The site considered here, on a bacterial polymerase nucleotidyl transferase domain-containing protein, poses a problem of mixed chemistry. Leucine and isoleucine side chains lie beside charged lysines and exposed backbone, so a binder must cover nonpolar surface without stranding polar groups away from water. The candidate is a 118-residue nanobody, examined as a ranked series of variants. All structures and effects described are a structural model's predictions, plausible but untested by experiment.

Target sequence: MTLTIVNDTLKTILARLKRELKNHYGDRLKQLIMFGSQARGDAHPDSDIDVLVVLKGEVNASEEIEKTGFIIASLSLEKDSVISCIFMDEYRFIHRSGPLLRNIRKEGIIL

Starting nanobody: ELQLVESGGGLVQAGGSLTVSCAASGFSVRLANLHWSRQAPGKERELVATIGYYGDTNYADTVKGRFTISRDNAKNTLYLQMNSLKPEDTAMYYCARIVPFDAGPDDWGQGTQVTVSG

Predicted starting complex, target first:
């Protein structure tokens, strides 16, 4: 039975993602937050791994996706899981409102 | 909905030990970042210990080496084992989730009183 191995695999993936993103961004990486079904504990085995990447300074989401695409794709392929990252600057994370950020603040897991 | 209920407090002699518990409902302690904090009468709340999603732990200098934070995923319960208790550990002890930056303050429950005599 590999029941608990799925949960260990998720934590292993996220620890590696954190390490890779910290290596890439350094002190610019302010928070890394898992949200969605994985954070709520109601994920299916095929569920995406949703992650908010909070960065210091100005953020162009398309540019950050392009710069980190190899990291994300490599982890996604290695673990046979879809990792979906949203990039946001710290000011917007602190001050913006809306359904997504309310859910992340309520349910999110700081990685 | 989401609840954390503290229990296990009481009166204990200095040098003694006590474990306080925090039963969770509506979420899994396995998936959470959690903390114990305490507040003595007339004093500010003080962070005591944290346990992270990955299992990493941190402690206030005033309790390091004497207190241990842990969780039991099967019972969905957070613990604080307190050893070598001192009168200055007397306080109301609270558990809560650590929520992302820009989140509002954690909802605080009633807590559990720990009183150390002698």
């Amino acid at each position: 039975m590999t029941l608990t191995i799925v949960n260990d695999t998720l934590k292993t993936i996220l620890a590696r993602l954190k390490r890779e993103l910290k290596n890439h961004y350094g002190d610019r990486l302010k928070q890394l937050i898992m949200f969605g079904s994985q954070a709520r504990g109601d994920a299916h085995p095929d569920s995406d791994i949703d992650v908010l990447v909070v960065l210091k300074g100005e953020v162009n989401a398309s540019e950050e996706i392009e710069k980190t695409g190899f990291i994300i794709a490599s982890l996604s392929l290695e673990k046979d899981s879809v990792i979906s990252c949203i990039f946001m600057d710290e000011y917007r994370f602190i001050h913006r409102s809306g359904p997504l950020l309310r859910n992340i603040r309520k349910e999110g897991i700081i990685l | 909905e989401l609840q954390l209920v503290e229990s296990g407090g009481g009166l204990v002699q200095a040098g003694g030990s006590l474990t306080v518990s925090c039963a969770a409902s509506g979420f899994s302690v396995r998936l959470a970042n959690l903390h114990w904090s305490r507040q003595a009468p007339g004093k500010e709340r003080e962070l005591v210990a944290t346990i992270g999603y990955y299992g990493d732990t941190n402690y206030a200098d005033t309790v390091k080496g004497r207190f241990t934070i842990s969780r039991d995923n099967a019972k969905n319960t957070l613990y604080l084992q307190m050893n070598s208790l001192k009168p200055e550990d007397t306080a109301m002890y609270y558990c809560a989730r650590i929520v992302p930056f820009d989140a509002g303050p954690d909802d605080w429950g009633q807590g559990t009183q720990v009183t150390v005599s002698g």

Residues are numbered sequentially along each chain, rather than by an antibody scheme. Initially, the binder's CDR1 loop hydrogen-bonds to target Lys11 and Ile110, CDR2 rests against the surface around target Leu14 and Leu111, and CDR3 reaches target Phe93 and Arg105. Each step modifies the template, meaning the best design so far, and is judged against it.

## Step 1: Val99→Ile

Val99→Ile enlarges a CDR3 residue that only grazes target Arg105 and Ile110. The predicted outcome for binding is essentially no change, and the template keeps valine. Isoleucine adds a faint contact with target Lys106, but its extra carbon probably buries too little surface to matter.

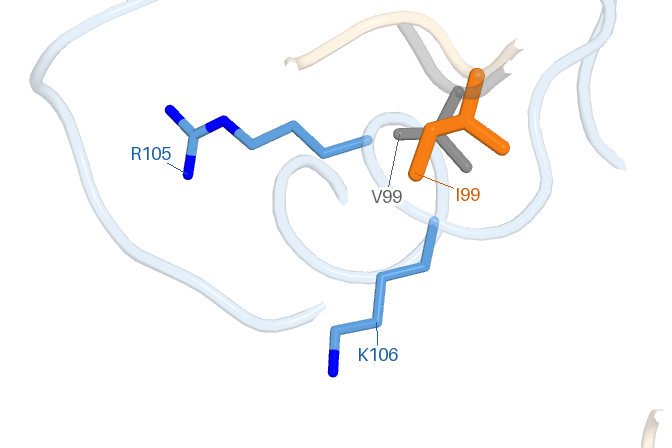
Val99→Ile beside target Arg105 and Lys106, with the old side chain in gray, the new one in orange and target residues in blue. These views use one predicted model apiece and draw its polar contacts as dashes; the text counts only contacts that most of the models share.

## Step 2: Ile98→Leu

Ile98→Leu moves the branch point of a CDR3 side chain in marginal contact with target Ile110. This substitution weakens predicted binding and is set aside. The model cannot place the variant reliably, so contacts offer no explanation, although isoleucine may help to shape the loop.

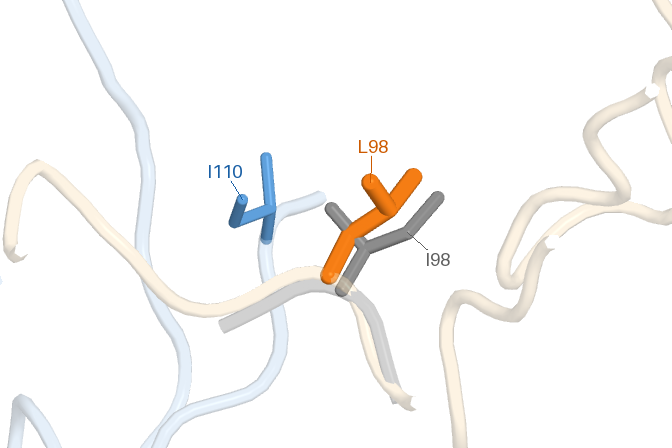
Ile98→Leu, shown with target Ile110.

## Step 3: Asp102→Phe

Asp102→Phe puts an aromatic ring in place of a CDR3 carboxylate that has no persistent target partner. In the model, it appears to compromise binding, and aspartate stays. No dependable binding geometry emerges; the bulky ring may be difficult for this loop to accommodate.

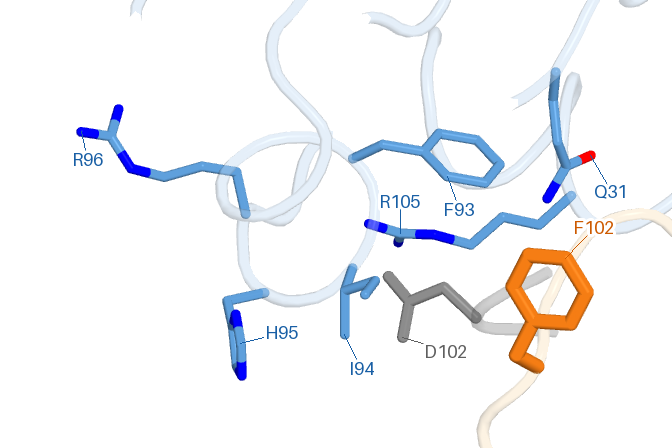
Asp102→Phe, with target residues including Phe93, Ile94 and Arg105.

## Step 4: Asp102→Gly

Asp102→Gly removes the same unpartnered side chain altogether. The binder's predicted affinity rises sharply, and this variant becomes the template.

Glycine itself only brushes target Ile94. Elsewhere, binder Phe101 gains packing against target Lys30, while binder Pro100 loses its packing with target Ile110 and binder Arg30 its backbone hydrogen bond to target Lys11. These exchanges hardly explain so large a gain. Glycine plausibly allows a loop conformation that is costly for both aspartate and phenylalanine.

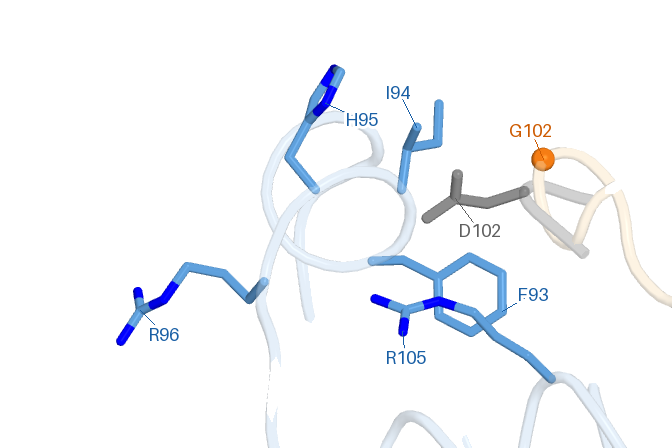
Asp102→Gly, with target Phe93, Ile94, His95, Arg96 and Arg105.

## Step 5: Tyr54→Val

Tyr54→Val replaces a CDR2 ring that lies against target Lys11, Ala15 and Leu111. Put simply, the binder is expected to stick far less tightly, and the template is unchanged. The variant has no well-defined placement on the target. Valine is nonpolar, but probably too short to cover the surface that the ring spans.

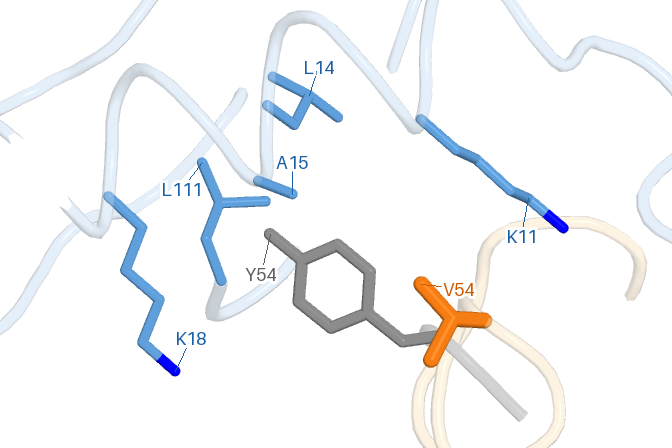
Tyr54→Val, with target Lys11, Leu14, Ala15, Lys18 and Leu111.

## Step 6: Tyr54→Phe

Tyr54→Phe takes the hydroxyl off that ring, which contacts target Lys11, Ala15 and Leu111. The binder bearing it outperforms the template in the model and replaces it. Phenylalanine keeps those contacts and also packs against target Leu14. Without a hydroxyl to solvate, the ring may settle more closely onto this largely nonpolar helix face.

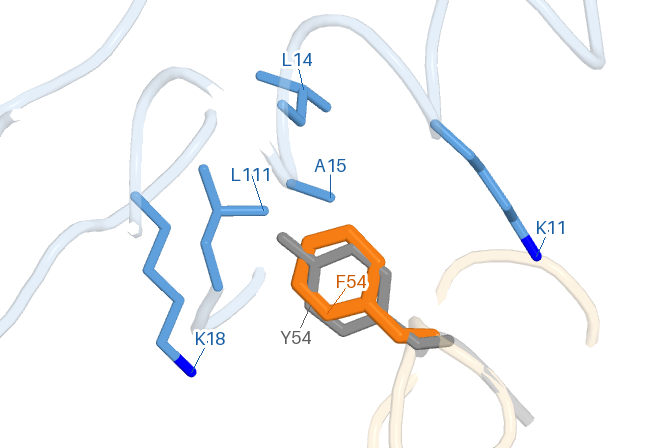
Tyr54→Phe, with target Lys11, Leu14, Ala15, Lys18 and Leu111.

## Step 7: Ala103→Lys

Ala103→Lys alters a CDR3 residue that rests against target Arg105. The computed outcome is a decline in binding, so alanine is retained. Lysine finds no lasting partner, and the backbone hydrogen bond from binder Phe101 to target Gln31 disappears. A long cationic chain is probably a poor neighbour for arginine, where a methyl group fits without repulsion.

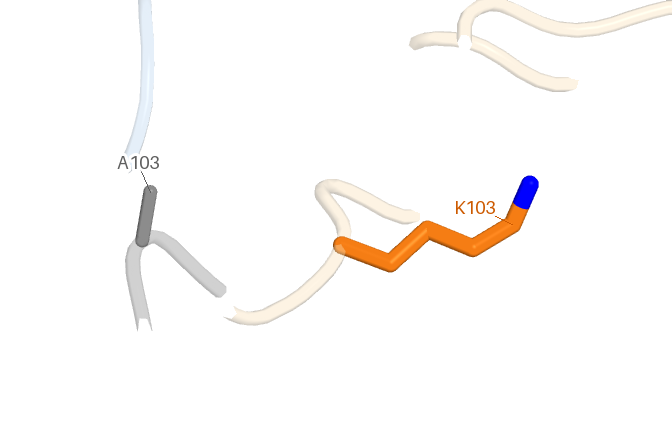
Ala103→Lys, with the old binder laid onto the new pose and no target residue near enough to draw.

## Step 8: Arg97→Ser

Arg97→Ser shortens a CDR3 side chain that hydrogen-bonds to the backbone of target Lys106. The substitution greatly weakens predicted binding and is not kept. Serine makes no sustained target contact, binder Pro100 loses its packing against target Phe93, and binder Phe101 loses both its packing against target Lys30 and its bond to target Gln31. These wider losses suggest that arginine tethers the whole loop.

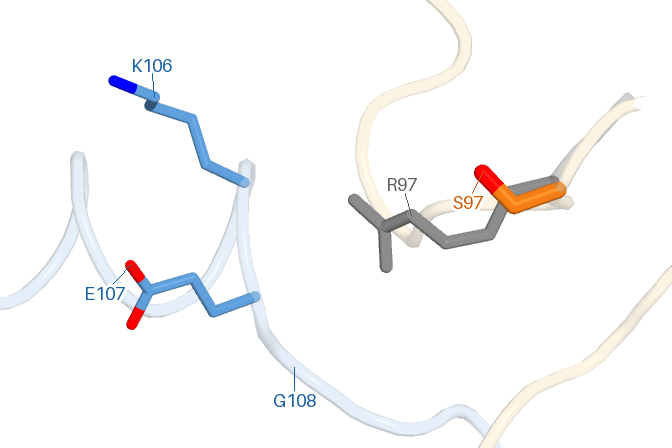
Arg97→Ser, with target Lys106, Glu107 and Gly108.

## Step 9: Asn33→Phe

Asn33→Phe replaces a CDR1 amide that hydrogen-bonds to the backbone of target Ile110. According to the calculation, it appears to compromise binding severely, and asparagine remains. The arrangement of the complex becomes uncertain. Phenylalanine cannot supply the side-chain hydrogen bond, and its bulk may also obstruct a close approach to the target loop.

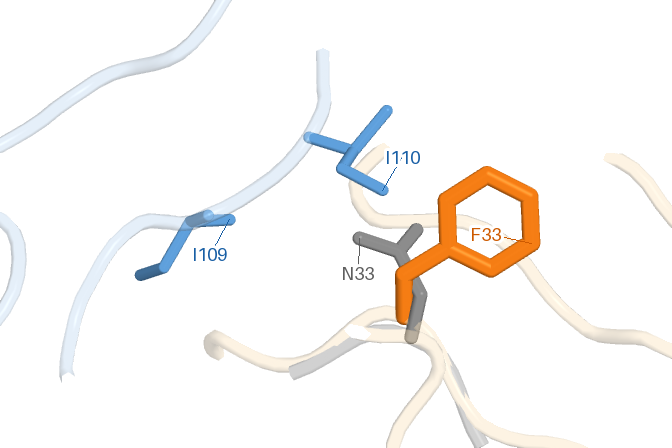
Asn33→Phe, with target Ile109 and Ile110.

## Step 10: Tyr53→Phe and Phe101→Tyr

The binder is modified through Tyr53→Phe and Phe101→Tyr together. In CDR2, Tyr53 packs against target Lys11, Leu14, Met34, Ile109 and Leu111, with a backbone hydrogen bond to Lys11. In CDR3, Phe101 contacts target Lys30, Gln31 and Ile94, with a backbone hydrogen bond to Gln31. Predicted affinity rises, and both substitutions enter the template.

Phe53 preserves all the tyrosine's contacts, whereas Tyr101 keeps only the backbone bond. Removing a hydroxyl from nonpolar surroundings may help at position 53, but the contacts do not explain the gain, and neither substitution can be credited separately.

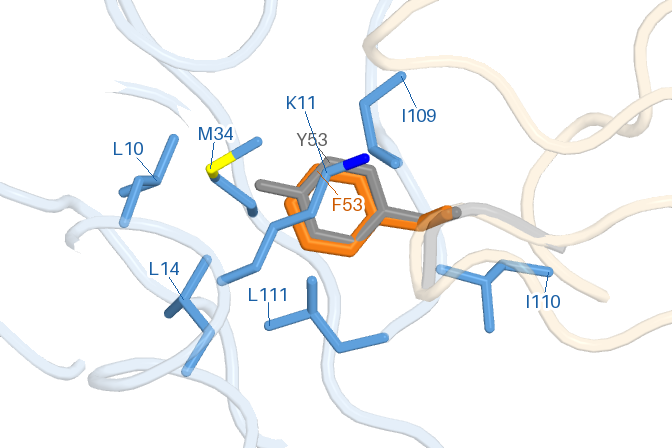
Tyr53→Phe, with target residues including Lys11, Leu14, Met34, Ile109 and Leu111.

## Step 11: Leu31→Phe and Phe53→Met

Leu31→Phe enlarges a CDR1 residue that lightly touches target Leu10, Gln38, Ala39, Gly41 and Ile109, while Phe53→Met replaces the ring lying among target Lys11, Leu14, Met34, Ile109 and Leu111. In short, the pair is predicted to make the binder hold much less tightly, and neither is kept.

Phe31 packs against target Leu10, Lys11 and Ile109. Met53 retains the backbone bond, but packs only against target Ile109 and Leu111. The flexible chain may fill this space less well than a ring, although crowding at position 31 could also contribute.

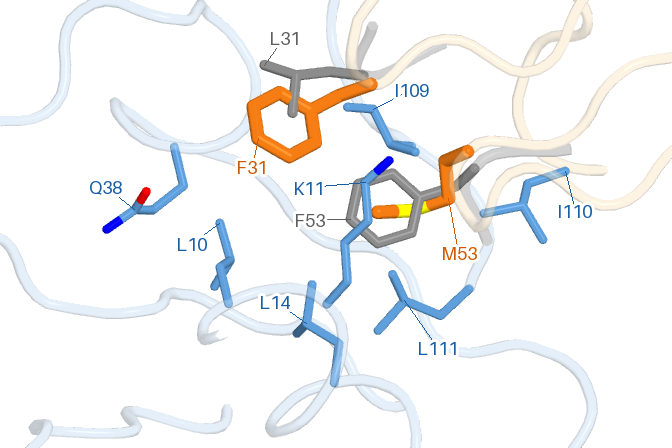
Phe53→Met and Leu31→Phe, with target residues including Leu10, Lys11, Ile109 and Leu111.

## Step 12: Arg97→Asn

Arg97→Asn puts a short amide where arginine bonds to the backbone of target Lys106. The resulting binder falls far below the template in predicted binding and is dropped. Asparagine makes no stable contact, and binder Tyr101 loses its bond to target Gln31. Binder Pro100 and Tyr101 gain packing against target Ile110 and Ile94, respectively, while binder Arg30 approaches the similarly charged target Lys11. As with serine, hydrogen-bonding ability seems insufficient without arginine's reach or charge.

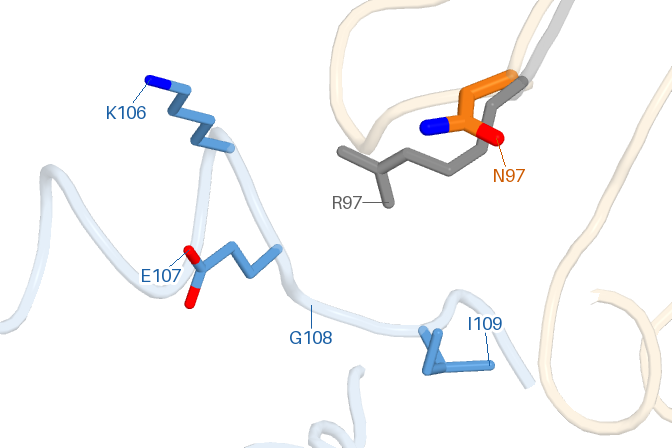
Arg97→Asn, with target Lys106, Glu107, Gly108 and Ile109.

## Step 13: Phe53→Glu

Phe53→Glu introduces a carboxylate where the ring meets target Lys11, Leu14, Met34, Ile109 and Leu111. The modelled outcome is a steep decline in binding, and phenylalanine stays. The variant cannot be positioned with any certainty. Although the lysine might offer a salt bridge, burying a charge among nonpolar side chains probably costs more than such pairing could return.

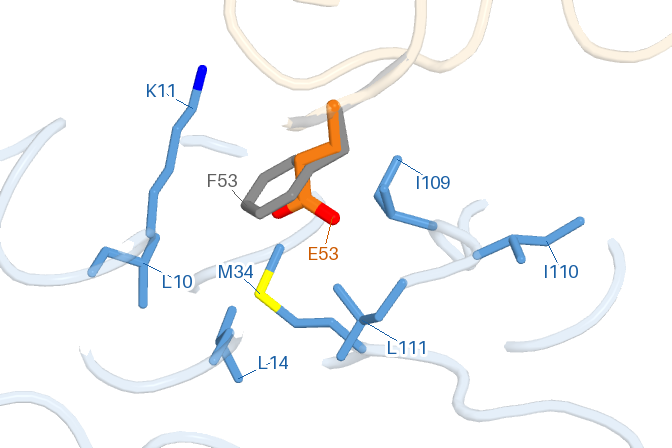
Phe53→Glu, with the variant laid onto the earlier design's pose near target Lys11, Leu14, Met34, Ile109 and Leu111.

## Step 14: Arg30→Tyr

Arg30→Tyr changes a CDR1 residue whose backbone, in the current template, again hydrogen-bonds to target Lys11. The substitution leaves predicted binding about as it is, and arginine is retained. Tyrosine preserves that bond, packs against target Asn7, Asp8 and Lys11, and hydrogen-bonds to Asp8. The added contacts may merely repay the cost of displacing water from these polar groups.

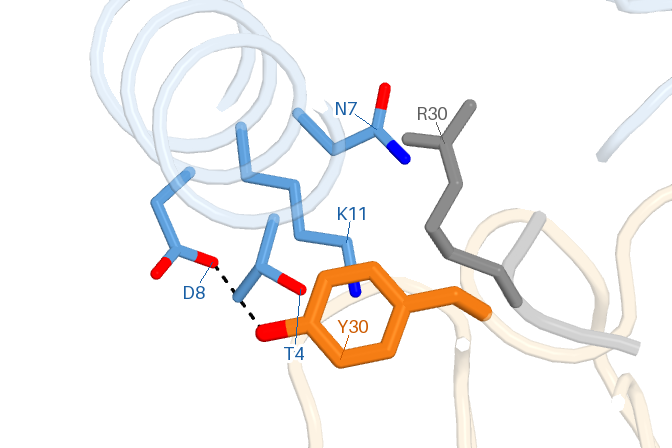
Arg30→Tyr, with target Thr4, Asn7, Asp8 and Lys11.

## Step 15: Leu31→Met and Pro100→Phe

Leu31→Met alters the loose CDR1 contact around target Leu10 and Ile109, while Pro100→Phe replaces a CDR3 residue seated against target Ile33, Phe93 and Gly108. In the model, the pair appears to impair binding greatly, and the template stands.

Met31 packs against target Leu10 and Ile109, and Phe100 against target Gln31, Ile33, Phe93, Arg105 and Ile110. Binder Tyr101 takes over from Ala103 in packing against target Arg105, but the hydrogen bonds made by binder Arg97 and Tyr101 both vanish. Losing proline's constraint may rearrange CDR3, though the two substitutions are not separated here.

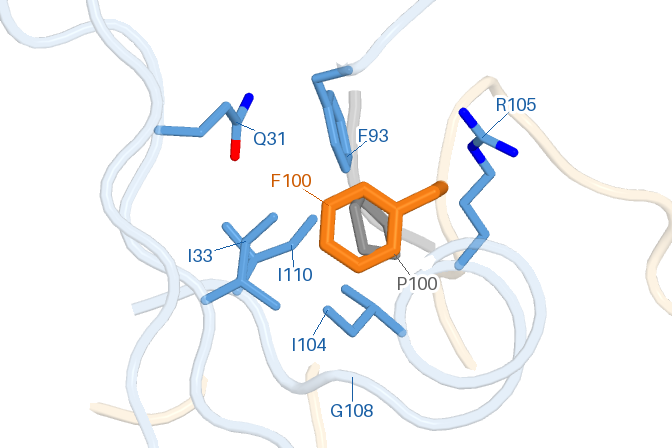
Pro100→Phe, with target residues including Gln31, Ile33, Phe93, Arg105 and Ile110.

## Step 16: Arg30→Tyr and Tyr101→Arg

Arg30→Tyr and Tyr101→Arg modify residues whose backbones bond to target Lys11 and Gln31, respectively. Computed affinity falls steeply, and neither is carried forward.

Tyr30 repeats its contacts from step 14. Arg101 leaves target Gln31, packs against target Arg105 and Lys106, and forms a backbone-to-backbone hydrogen bond with Arg105. Binder Leu31 and Asn73 gain contacts near the target's N-terminus, but binder Arg97 loses its hydrogen bond, and binder Ala103 and Phe54 lose packing against target Arg105 and Lys11, respectively. Because Arg30→Tyr alone is about neutral, Tyr101→Arg is the likely cause, perhaps by drawing CDR3 out of position.

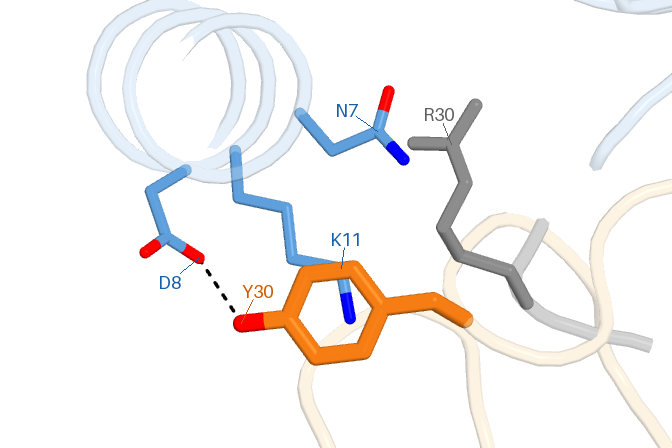
Arg30→Tyr, with target Asn7, Asp8 and Lys11.

## Step 17: Phe54→Leu

Phe54→Leu puts an aliphatic chain in place of the ring covering target Lys11, Leu14, Ala15 and Leu111. The binder bearing it is predicted to underperform the template and is not adopted. Leucine keeps only the Lys11 contact, although binder Pro100 regains packing against target Ile110. Together with the valine result, this suggests that the patch needs the breadth of a ring as well as hydrophobicity.

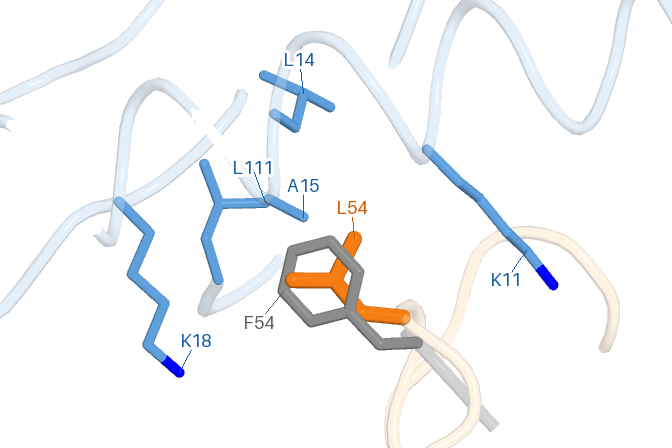
Phe54→Leu, with target Lys11, Leu14, Ala15, Lys18 and Leu111.

## The resulting design and the site's preferences

The best design carries Tyr53→Phe, Tyr54→Phe, Phe101→Tyr and Asp102→Gly. Its predicted binding is far better than that of the starting nanobody, and its interface is modelled with confidence.

Final sequence: ELQLVESGGGLVQAGGSLTVSCAASGFSVRLANLHWSRQAPGKERELVATIGFFGDTNYADTVKGRFTISRDNAKNTLYLQMNSLKPEDTAMYYCARIVPYGAGPDDWGQGTQVTVSG

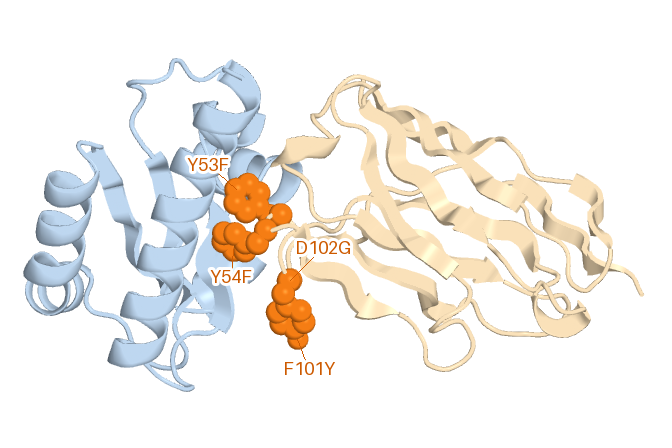
The final complex, with the target in pale blue, the binder in pale orange and side chains that differ from the start as orange spheres.

The predictions favor aromatic rings at binder positions 53 and 54, covering target Leu14, Ala15, Met34, Ile109 and Leu111. Phenylalanine is the best residue tried at 54, while its advantage over tyrosine at 53 is not isolated. They also favor binder Asn33 and Arg97, whose side chains reach the target backbone at Ile110 and Lys106.

In CDR3, the preferred arrangement has isoleucine at 98, glycine at 102 and a small alanine at 103. Proline at 100 and an aromatic residue at 101 are supported less directly, through paired substitutions. Positions 30 and 99 tolerate the replacements tried, without clear benefit.

The predictions argue against aliphatic replacements at 54, a negative charge at 53, a bulky ring at 33 or 102, shorter side chains at 97, and a positive charge at 103 or, probably, 101. Extra contacts alone are a poor guide, since every variant that gains them while losing the Arg97 hydrogen bond is predicted to bind far more weakly.